# Mutational analysis of a nanobody designed against a cupin domain-containing protein

The target is a cupin domain-containing protein from Candidatus Rokubacteria bacterium.

Target sequence: MRIRVKDHVKLQADRMARIALATTERAQLDLYCVAPGQAQRPHTHGNQDKIYYVLEGQGRFTVGAETQTLEAGDATVARAGVEHGLLNEGAAPLLVLVVVTPPPPHA

Starting nanobody (VHH), numbered sequentially along the chain: QVQLQESGGGLVQPGGSLRLSCAASGSVFSIKIMGWYRQAPGKQRELVAAINSDGETDYADSVKGRFTISRDNAKNTVYLQMNSLKPEDTAVYYCTAFSLKKMALYWGQGTQVTVSS

This is the structural model for those sequences.
Amino acid sequence: MRIRVKDHVKLQADRMARIALATTERAQLDLYCVAPGQAQRPHTHGNQDKIYYVLEGQGRFTVGAETQTLEAGDATVARAGVEHGLLNEGAAPLLVLVVVTPPPPHA
Amino acid sequence: QVQLQESGGGLVQPGGSLRLSCAASGSVFSIKIMGWYRQAPGKQRELVAAINSDGETDYADSVKGRFTISRDNAKNTVYLQMNSLKPEDTAVYYCTAFSLKKMALYWGQGTQVTVSS
Repeated sequence: MRIRVKDHVKLQADRMARIALATTERAQLDLYCVAPGQAQRPHTHGNQDKIYYVLEGQGRFTVGAETQTLEAGDATVARAGVEHGLLNEGAAPLLVLVVVTPPPPHA
Repeated sequence: QVQLQESGGGLVQPGGSLRLSCAASGSVFSIKIMGWYRQAPGKQRELVAAINSDGETDYADSVKGRFTISRDNAKNTVYLQMNSLKPEDTAVYYCTAFSLKKMALYWGQGTQVTVSS
């Protein structure tokens, strides 16, 4: 089954949009649509790795002690137990593919 | 290129209402998502309302039940009806339009809304 990621792009006002694109027994693929000024507050998951891949735009990503600006084509990994978050300080939307493994409960 | 022109801002008393309008011109056929941001003095800009390509609307928690976004596709115009205004709503309001084809977000110049007794 082909997923056209662009067809799922949306913006939400109360918080960044998080769209579950696919879920398997072992992983979930999400699309994050982060409008200018939106953030995912720093947090941890004790049993999940999270892989970020930037599709469009740029953002400030915090993973553990590192804070880096990532742009389209860049990736980073927050391993289980590592604090992570992101912030879109720019004037354009930030689109990020995200893989979490294992999937969230009740995904 | 897309140009956005806001109108309808001004000074209003707490509890009052304003209707903002934003007309889009230029290469408007590729616009799929429109919205309104605001920026209060000393604060970061925030998206307060969006209307997506499927017609779905979304609002920041701080304005839910008070603000309504709508669009007139024939006029390429988006509106923000703001009711029950509070001093905390004082900000410059910016119209935005997002082109998925160009992956670009266009911004208007902003219109001042001031809520004060």

All structures and binding outcomes described here are computational predictions, not measurements.

## 1. I33Y and L100V

Checked in silico, I33Y with L100V looks like a downgrade from the starting design, which remains the parent. In the parent, I33 of CDR1 lies against target K10 and L11, and L100 of CDR3 meets target V9, so both aliphatic side chains rest on the same loop. The candidate cannot be placed reliably on the target. A bulky ring at 33 or a shorter reach at 100 could spoil the fit, but their effects cannot be separated.

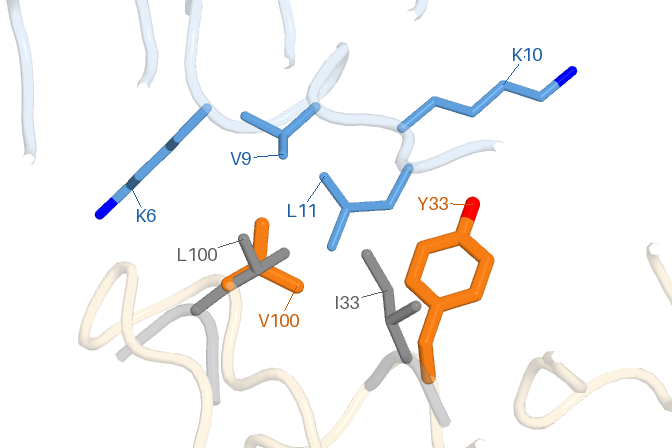
I33Y and L100V are shown with target K6, V9, K10 and L11, with old side chains in gray, new ones in orange and target residues in blue. Throughout, dashed lines are the polar contacts of just the one model drawn; the text goes by what most predictions agree on, which may be fewer bonds.

## 2. D54G

Adding D54G to the binder is expected to weaken binding, and the mutation is dropped. D54 in CDR2 has no persistent contact with the target, yet the candidate lacks a well-defined binding mode. The contacts do not explain this result, although glycine may make the loop too flexible.

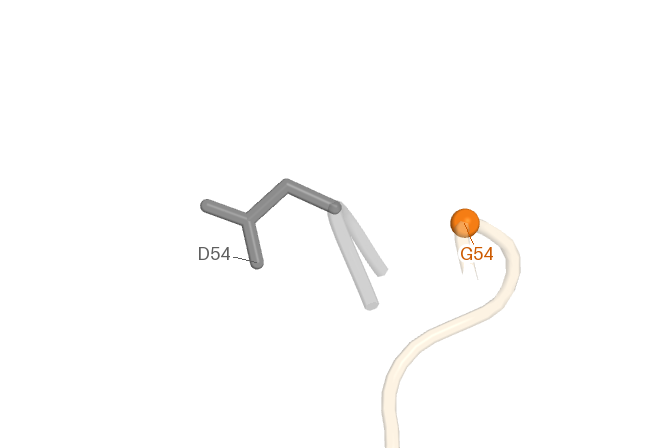
D54G is shown with no target residue near enough to be drawn.

## 3. I33T and L100Y

Applied to the parent, I33T with L100Y is predicted to disfavor binding, and neither is kept. The contacts of I33 and L100 with target V9, K10 and L11 give way to an uncertain arrangement. Threonine offers less nonpolar surface than isoleucine, and tyrosine needs more room than leucine. Either could be responsible.

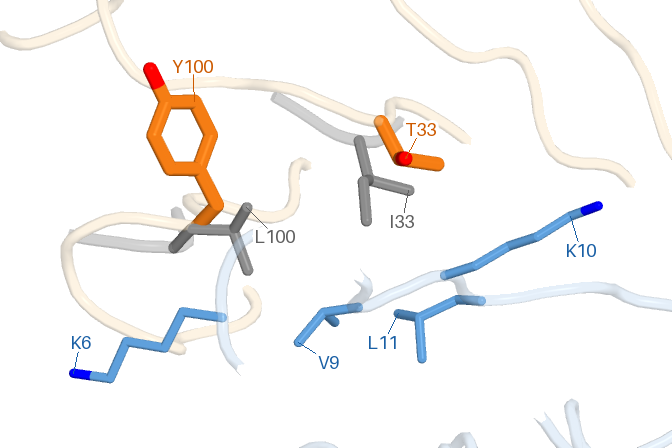
L100Y and I33T are shown with target K6, V9, K10 and L11.

## 4. K101R

Here K101R is examined, and predicted binding is essentially unaffected. Neither lysine nor arginine at this CDR3 position engages the target consistently. Exchanging one long, positive side chain for another presumably matters little without a partner, and the parent keeps K101.

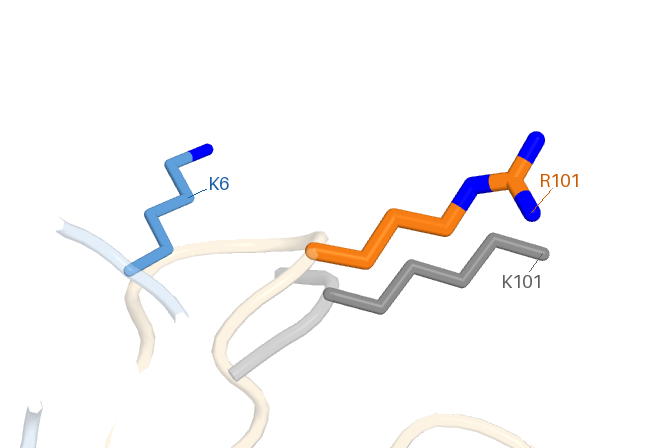
K101R is shown with target K6.

## 5. Y59P

Evaluated in silico, Y59P looks like a wash and is not carried forward. Y59 in CDR2 only grazes target A13 and D14, and proline still grazes A13. Binder D61 gains a contact with target D14, though two acidic residues make an unpromising pair. The tyrosine ring appears to contribute little to the interface.

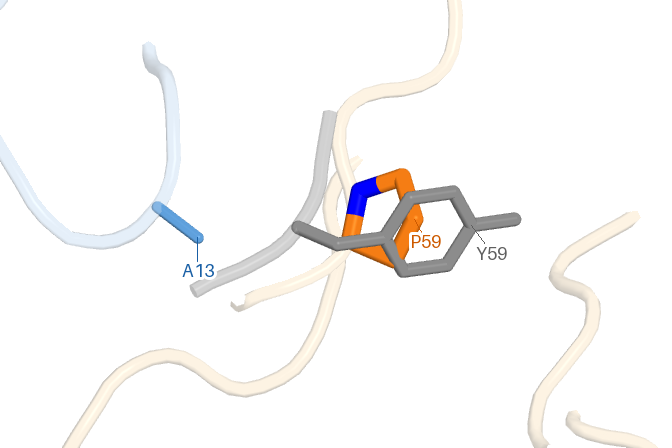
Y59P is shown with target A13.

## 6. N52K and L105V

Adding N52K and L105V should, by the model, make binding weaker, so the parent stands. N52 in CDR2 rests on target K10 and hydrogen-bonds to the backbone of target L11, while L105 in CDR3 covers target P36 and P93. No dependable complex emerges for the candidate. Lysine may be unable to reproduce the short amide's hydrogen bond, and valine may fall short of the prolines, but neither effect is isolated.

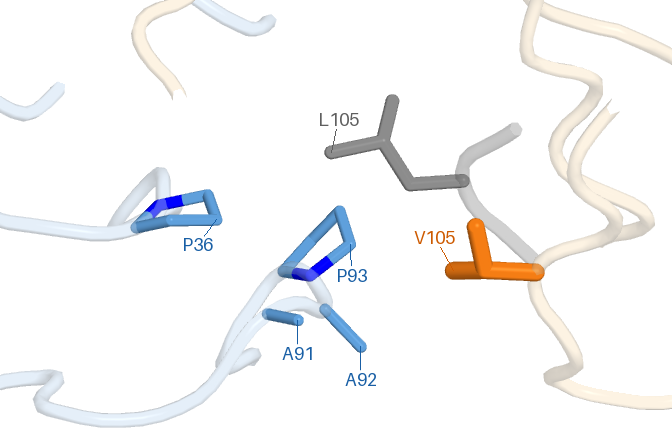
L105V is shown with target P36, A91, A92 and P93.

## 7. D58E and Y59H

Applied to the parent, D58E with Y59H disfavors modelled binding, and both are discarded. D58 in CDR2 sits against target Q12 and hydrogen-bonds to the backbone of target A13, whereas Y59 is peripheral. The candidate's position on the target is unresolved. Since position 59 tolerates proline, the likelier cause is that glutamate's extra methylene misplaces the carboxylate, although histidine is not excluded.

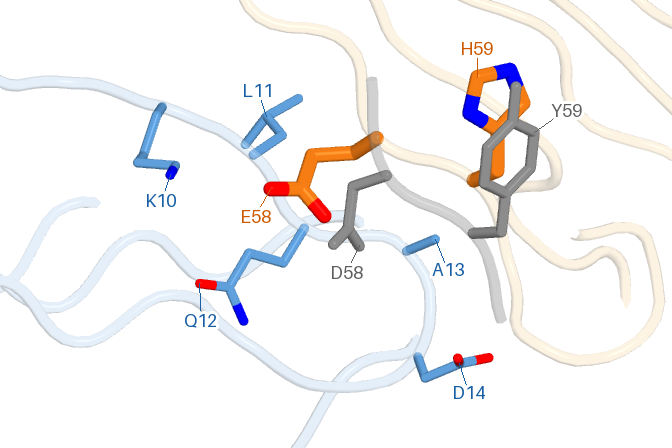
D58E and Y59H are shown with target K10, L11, Q12, A13 and D14.

## 8. N52F

Here N52F is examined alone, and computed binding is diminished. The candidate has no trustworthy placement, and N52 is retained. A phenyl ring could in principle lie along target K10, but it cannot replace the amide's hydrogen bond to the target L11 backbone. This suggests that the site suits a compact polar group.

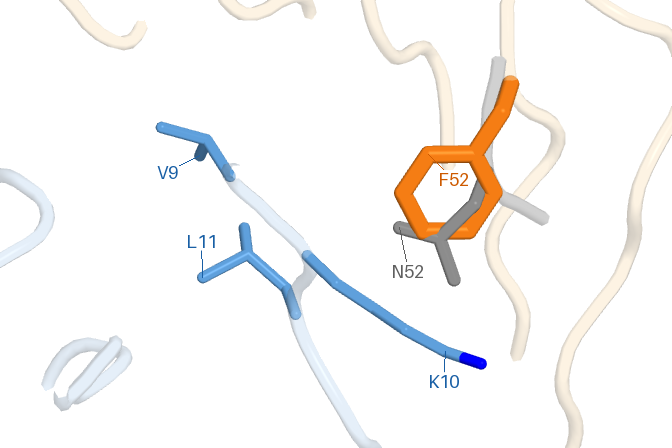
N52F is shown with target V9, K10 and L11.

## 9. L105E

Checked in silico, L105E looks like a downgrade and is set aside. Leucine makes nonpolar contact with target P36 and P93, whereas the glutamate candidate settles into no clear orientation. Proline rings offer a carboxylate neither a countercharge nor a hydrogen-bond donor, so removing it from water here is probably costly.

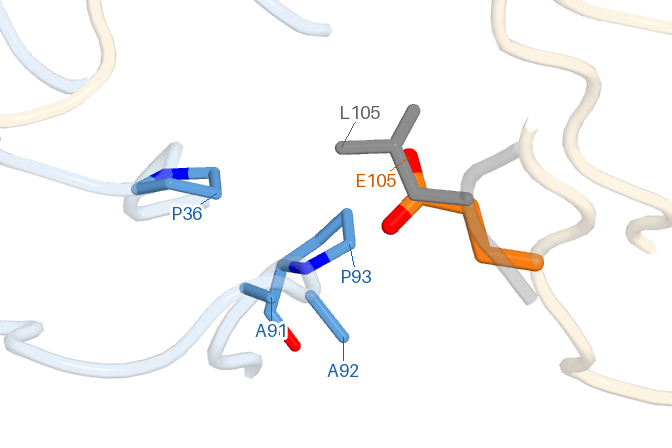
L105E is shown with target P36, A91, A92 and P93.

## 10. F98W and M103S

Adding F98W and M103S to CDR3 is expected to make binding tighter, and this candidate becomes the parent. F98 meets only target P93, but the larger tryptophan spans target V9, L11, P93 and L95. M103 lies against target E56 and L95, while its serine replacement just brushes target K6 and E56. Contact with L95 thus passes from position 103 to position 98.

Elsewhere, binder R45 gains a hydrogen bond to the target G90 backbone, and binder D61 and L105 gain contacts with target D14 and A92, respectively. Binder N52 loses its hold on target K10 and L11. Broader coverage of the hydrophobic patch by the indole plausibly outweighs that loss, perhaps with serine making room, but neither mutation is tested alone.

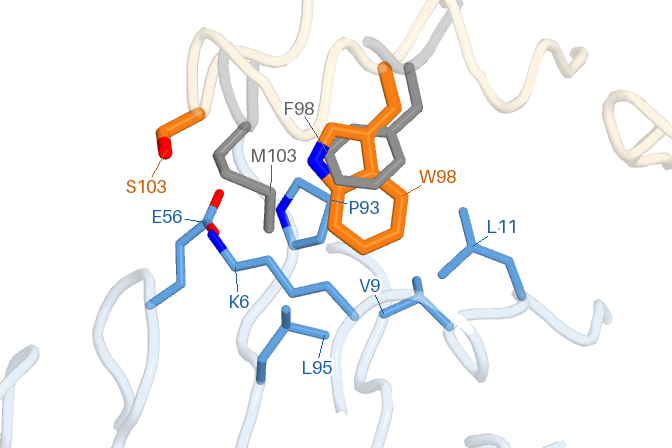
F98W and M103S are shown with target K6, V9, L11, E56, P93 and L95.

## 11. D58I

Applied to the new parent, D58I is predicted to disfavor binding strongly and is rejected. D58 still contacts target Q12 and the A13 backbone in the parent, while the candidate cannot be positioned with confidence. Isoleucine has no side-chain acceptor for a backbone NH, which points to that hydrogen bond as an important anchor.

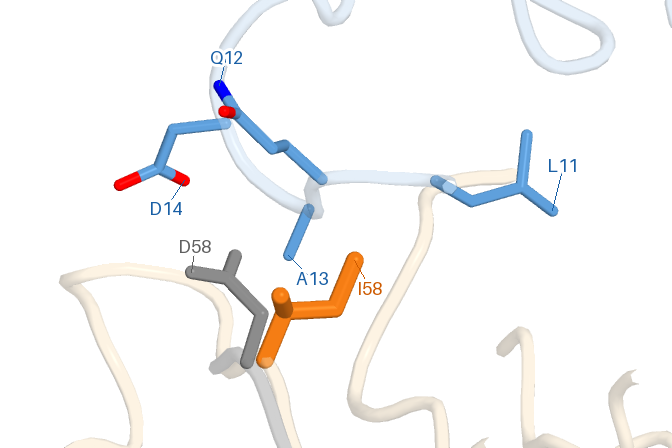
D58I is shown laid onto the parent's pose, with target L11, Q12, A13 and D14.

## 12. A50G and S103T

Here A50G and S103T are examined together. Predicted binding is greatly diminished, and the parent is unchanged. Glycine removes the light touch of CDR2 residue A50 on target L11, and threonine keeps a marginal contact with target E56 but not K6. Binder L100 also loses target V9, and binder L105 loses target A92. A looser CDR2 or a branched residue at 103 may shift how CDR3 sits, although the cause cannot be assigned.

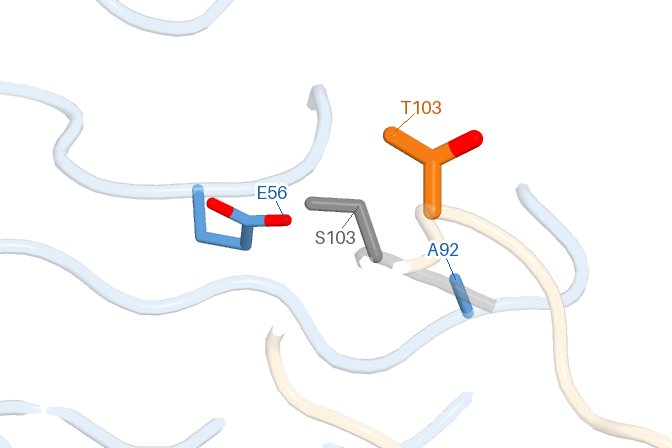
S103T is shown with target E56 and A92, with the parent laid onto the candidate's pose.

## 13. S53P

Assessed in silico, S53P looks like an upgrade and is carried forward. S53 in CDR2 has no stable target contact, and proline only skims target V9. The more telling change is next door, where binder N52 recovers its contact with target K10 and its hydrogen bond to the L11 backbone. Proline restricts backbone rotation, so it probably acts by holding CDR2 in a shape that presents N52 to the target.

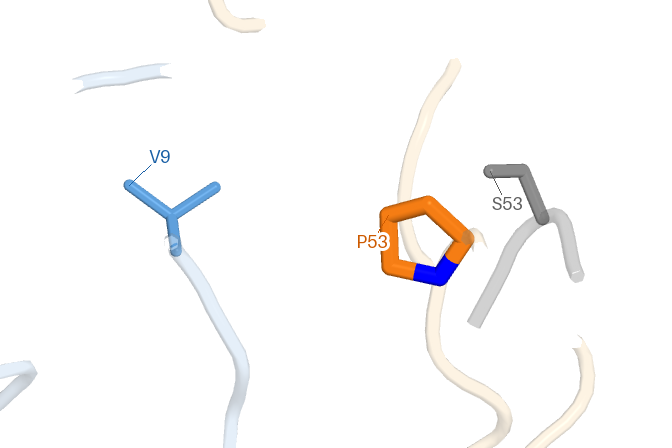
S53P is shown with target V9.

## 14. I33L

Adding I33L to the binder is predicted to make binding weaker, and I33 stays. In the current parent, isoleucine reaches target V9 as well as K10 and L11. Leucine keeps K10 and L11 but loses V9. Because these side chains are isomers, the difference seems to lie in shape, with branching next to the backbone fitting this loop better.

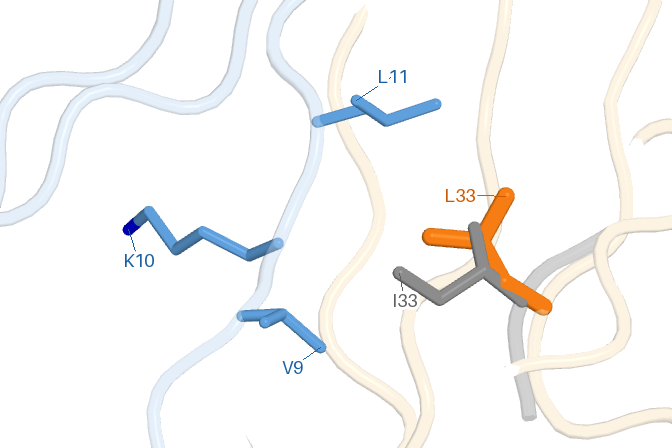
I33L is shown with target V9, K10 and L11.

## 15. I33M

Applied to the parent, I33M disfavors computed binding and is not adopted. Like leucine, methionine retains target K10 and L11 and gives up V9. A longer, flexible chain apparently cannot substitute for the compact branch of isoleucine, so hydrophobicity alone seems insufficient.

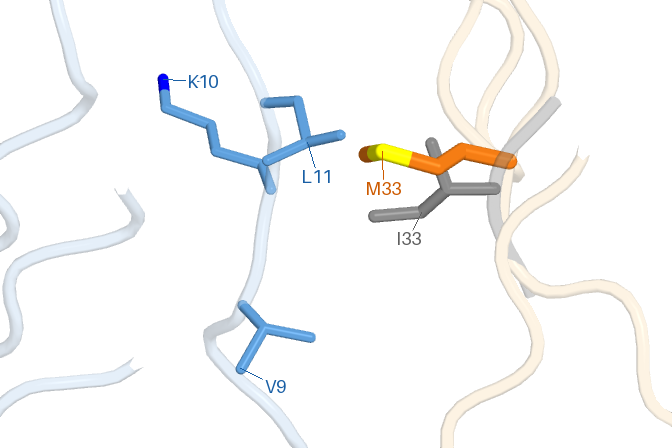
I33M is shown with target V9, K10 and L11.

## 16. L105F

Here L105F is examined. Predicted binding is greatly enhanced, and the candidate becomes the parent. Phenylalanine contacts the same target residues as leucine, namely P36, A92 and P93, and binder S103 gains a hydrogen bond to target K6. Aromatic faces stack well against proline rings, so a better fit to the same surface, together with the new hydrogen bond, may account for the gain.

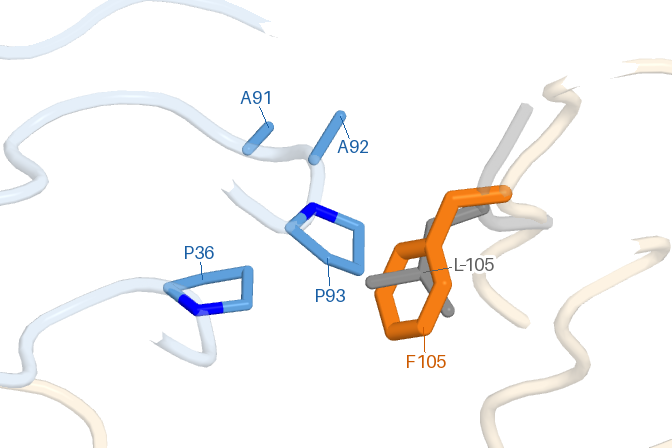
L105F is shown with target P36, A91, A92 and P93.

## 17. I33R and Y59W

Checked in silico, I33R with Y59W looks like a severe downgrade, and neither is kept. In the parent, I33 fits against target V9, K10 and L11, and Y59 lightly touches target A13 and D14. The candidate yields no reliable complex. Arginine would bring a long, charged chain to nonpolar residues beside the positive K10, making it the likelier cause, though tryptophan's bulk may contribute.

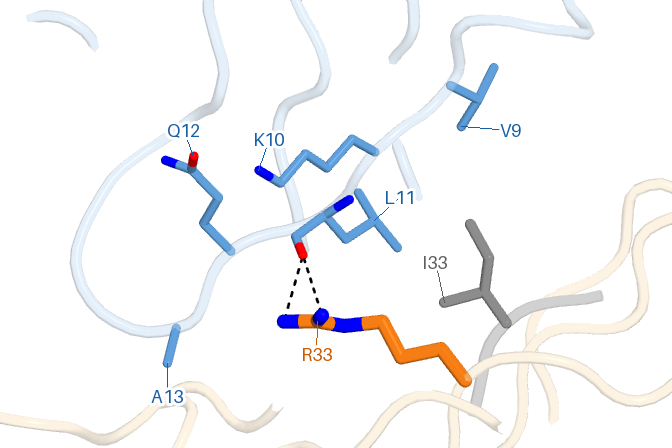
I33R is shown with target V9, K10, L11, Q12 and A13.

## 18. D58K

Adding D58K is expected to make binding much weaker, and the parent is retained. The contacts of D58 with target Q12 and A13 give way to an ill-defined binding mode. Although target D14 is nearby and acidic, the lysine side chain cannot accept a hydrogen bond from the A13 backbone. As with isoleucine and possibly glutamate, loss of a precisely placed acceptor seems the best explanation.

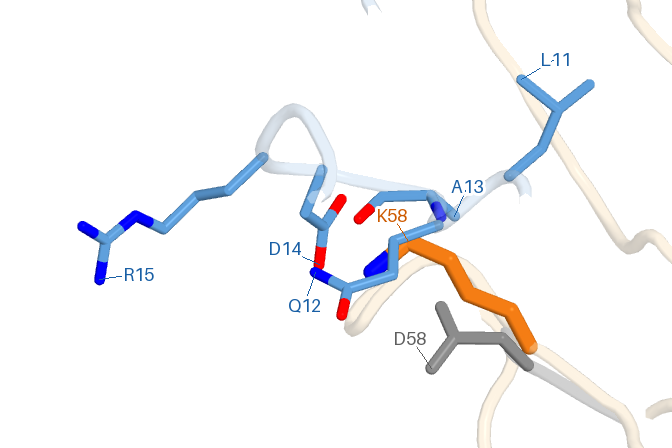
D58K is shown laid onto the parent's pose, with target L11, Q12, A13, D14 and R15.

## Final design and target preferences

The best design is candidate 16, which carries S53P, F98W, M103S and L105F. It is predicted to bind far better than the starting nanobody, and its interface is modelled with confidence.

Final sequence: QVQLQESGGGLVQPGGSLRLSCAASGSVFSIKIMGWYRQAPGKQRELVAAINPDGETDYADSVKGRFTISRDNAKNTVYLQMNSLKPEDTAVYYCTAWSLKKSAFYWGQGTQVTVSS

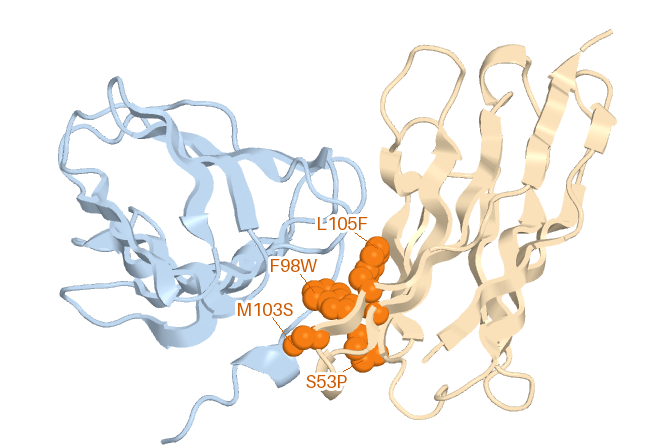
The final complex is shown with the target in pale blue, the binder in pale orange and the side chains that differ from the start as orange spheres.

The predictions favor aromatic side chains over the target's nonpolar surface. Binder W98 bridges target V9, L11, P93 and L95, and F105 covers target P36, A92 and P93. Framework residues Y37 and W107, which no candidate varies, also contact target P36 and hydrogen-bond to the backbones of P36 and A91, respectively. Alongside W98, a small polar residue suits binder position 103, where serine hydrogen-bonds to target K6 and E56. Binder L100 rests on target V9 and bonds to K6 through its own backbone.

Along the target loop from V9 to D14, the predictions favor close shape matching and hydrogen bonds to the backbone. This means isoleucine at binder position 33, asparagine at 52 with proline beside it at 53, and aspartate at 58. Positions 59 and 101 appear more permissive, on the evidence of Y59P and K101R.

The changes to avoid are replacement of I33, even by a similar hydrophobic residue, loss of the short polar side chains at 52 and 58, a negative charge at 105 and glycine at 54. The pairing of A50G with S103T is also strongly disfavored in the model, even though both positions only graze the target in that candidate's parent.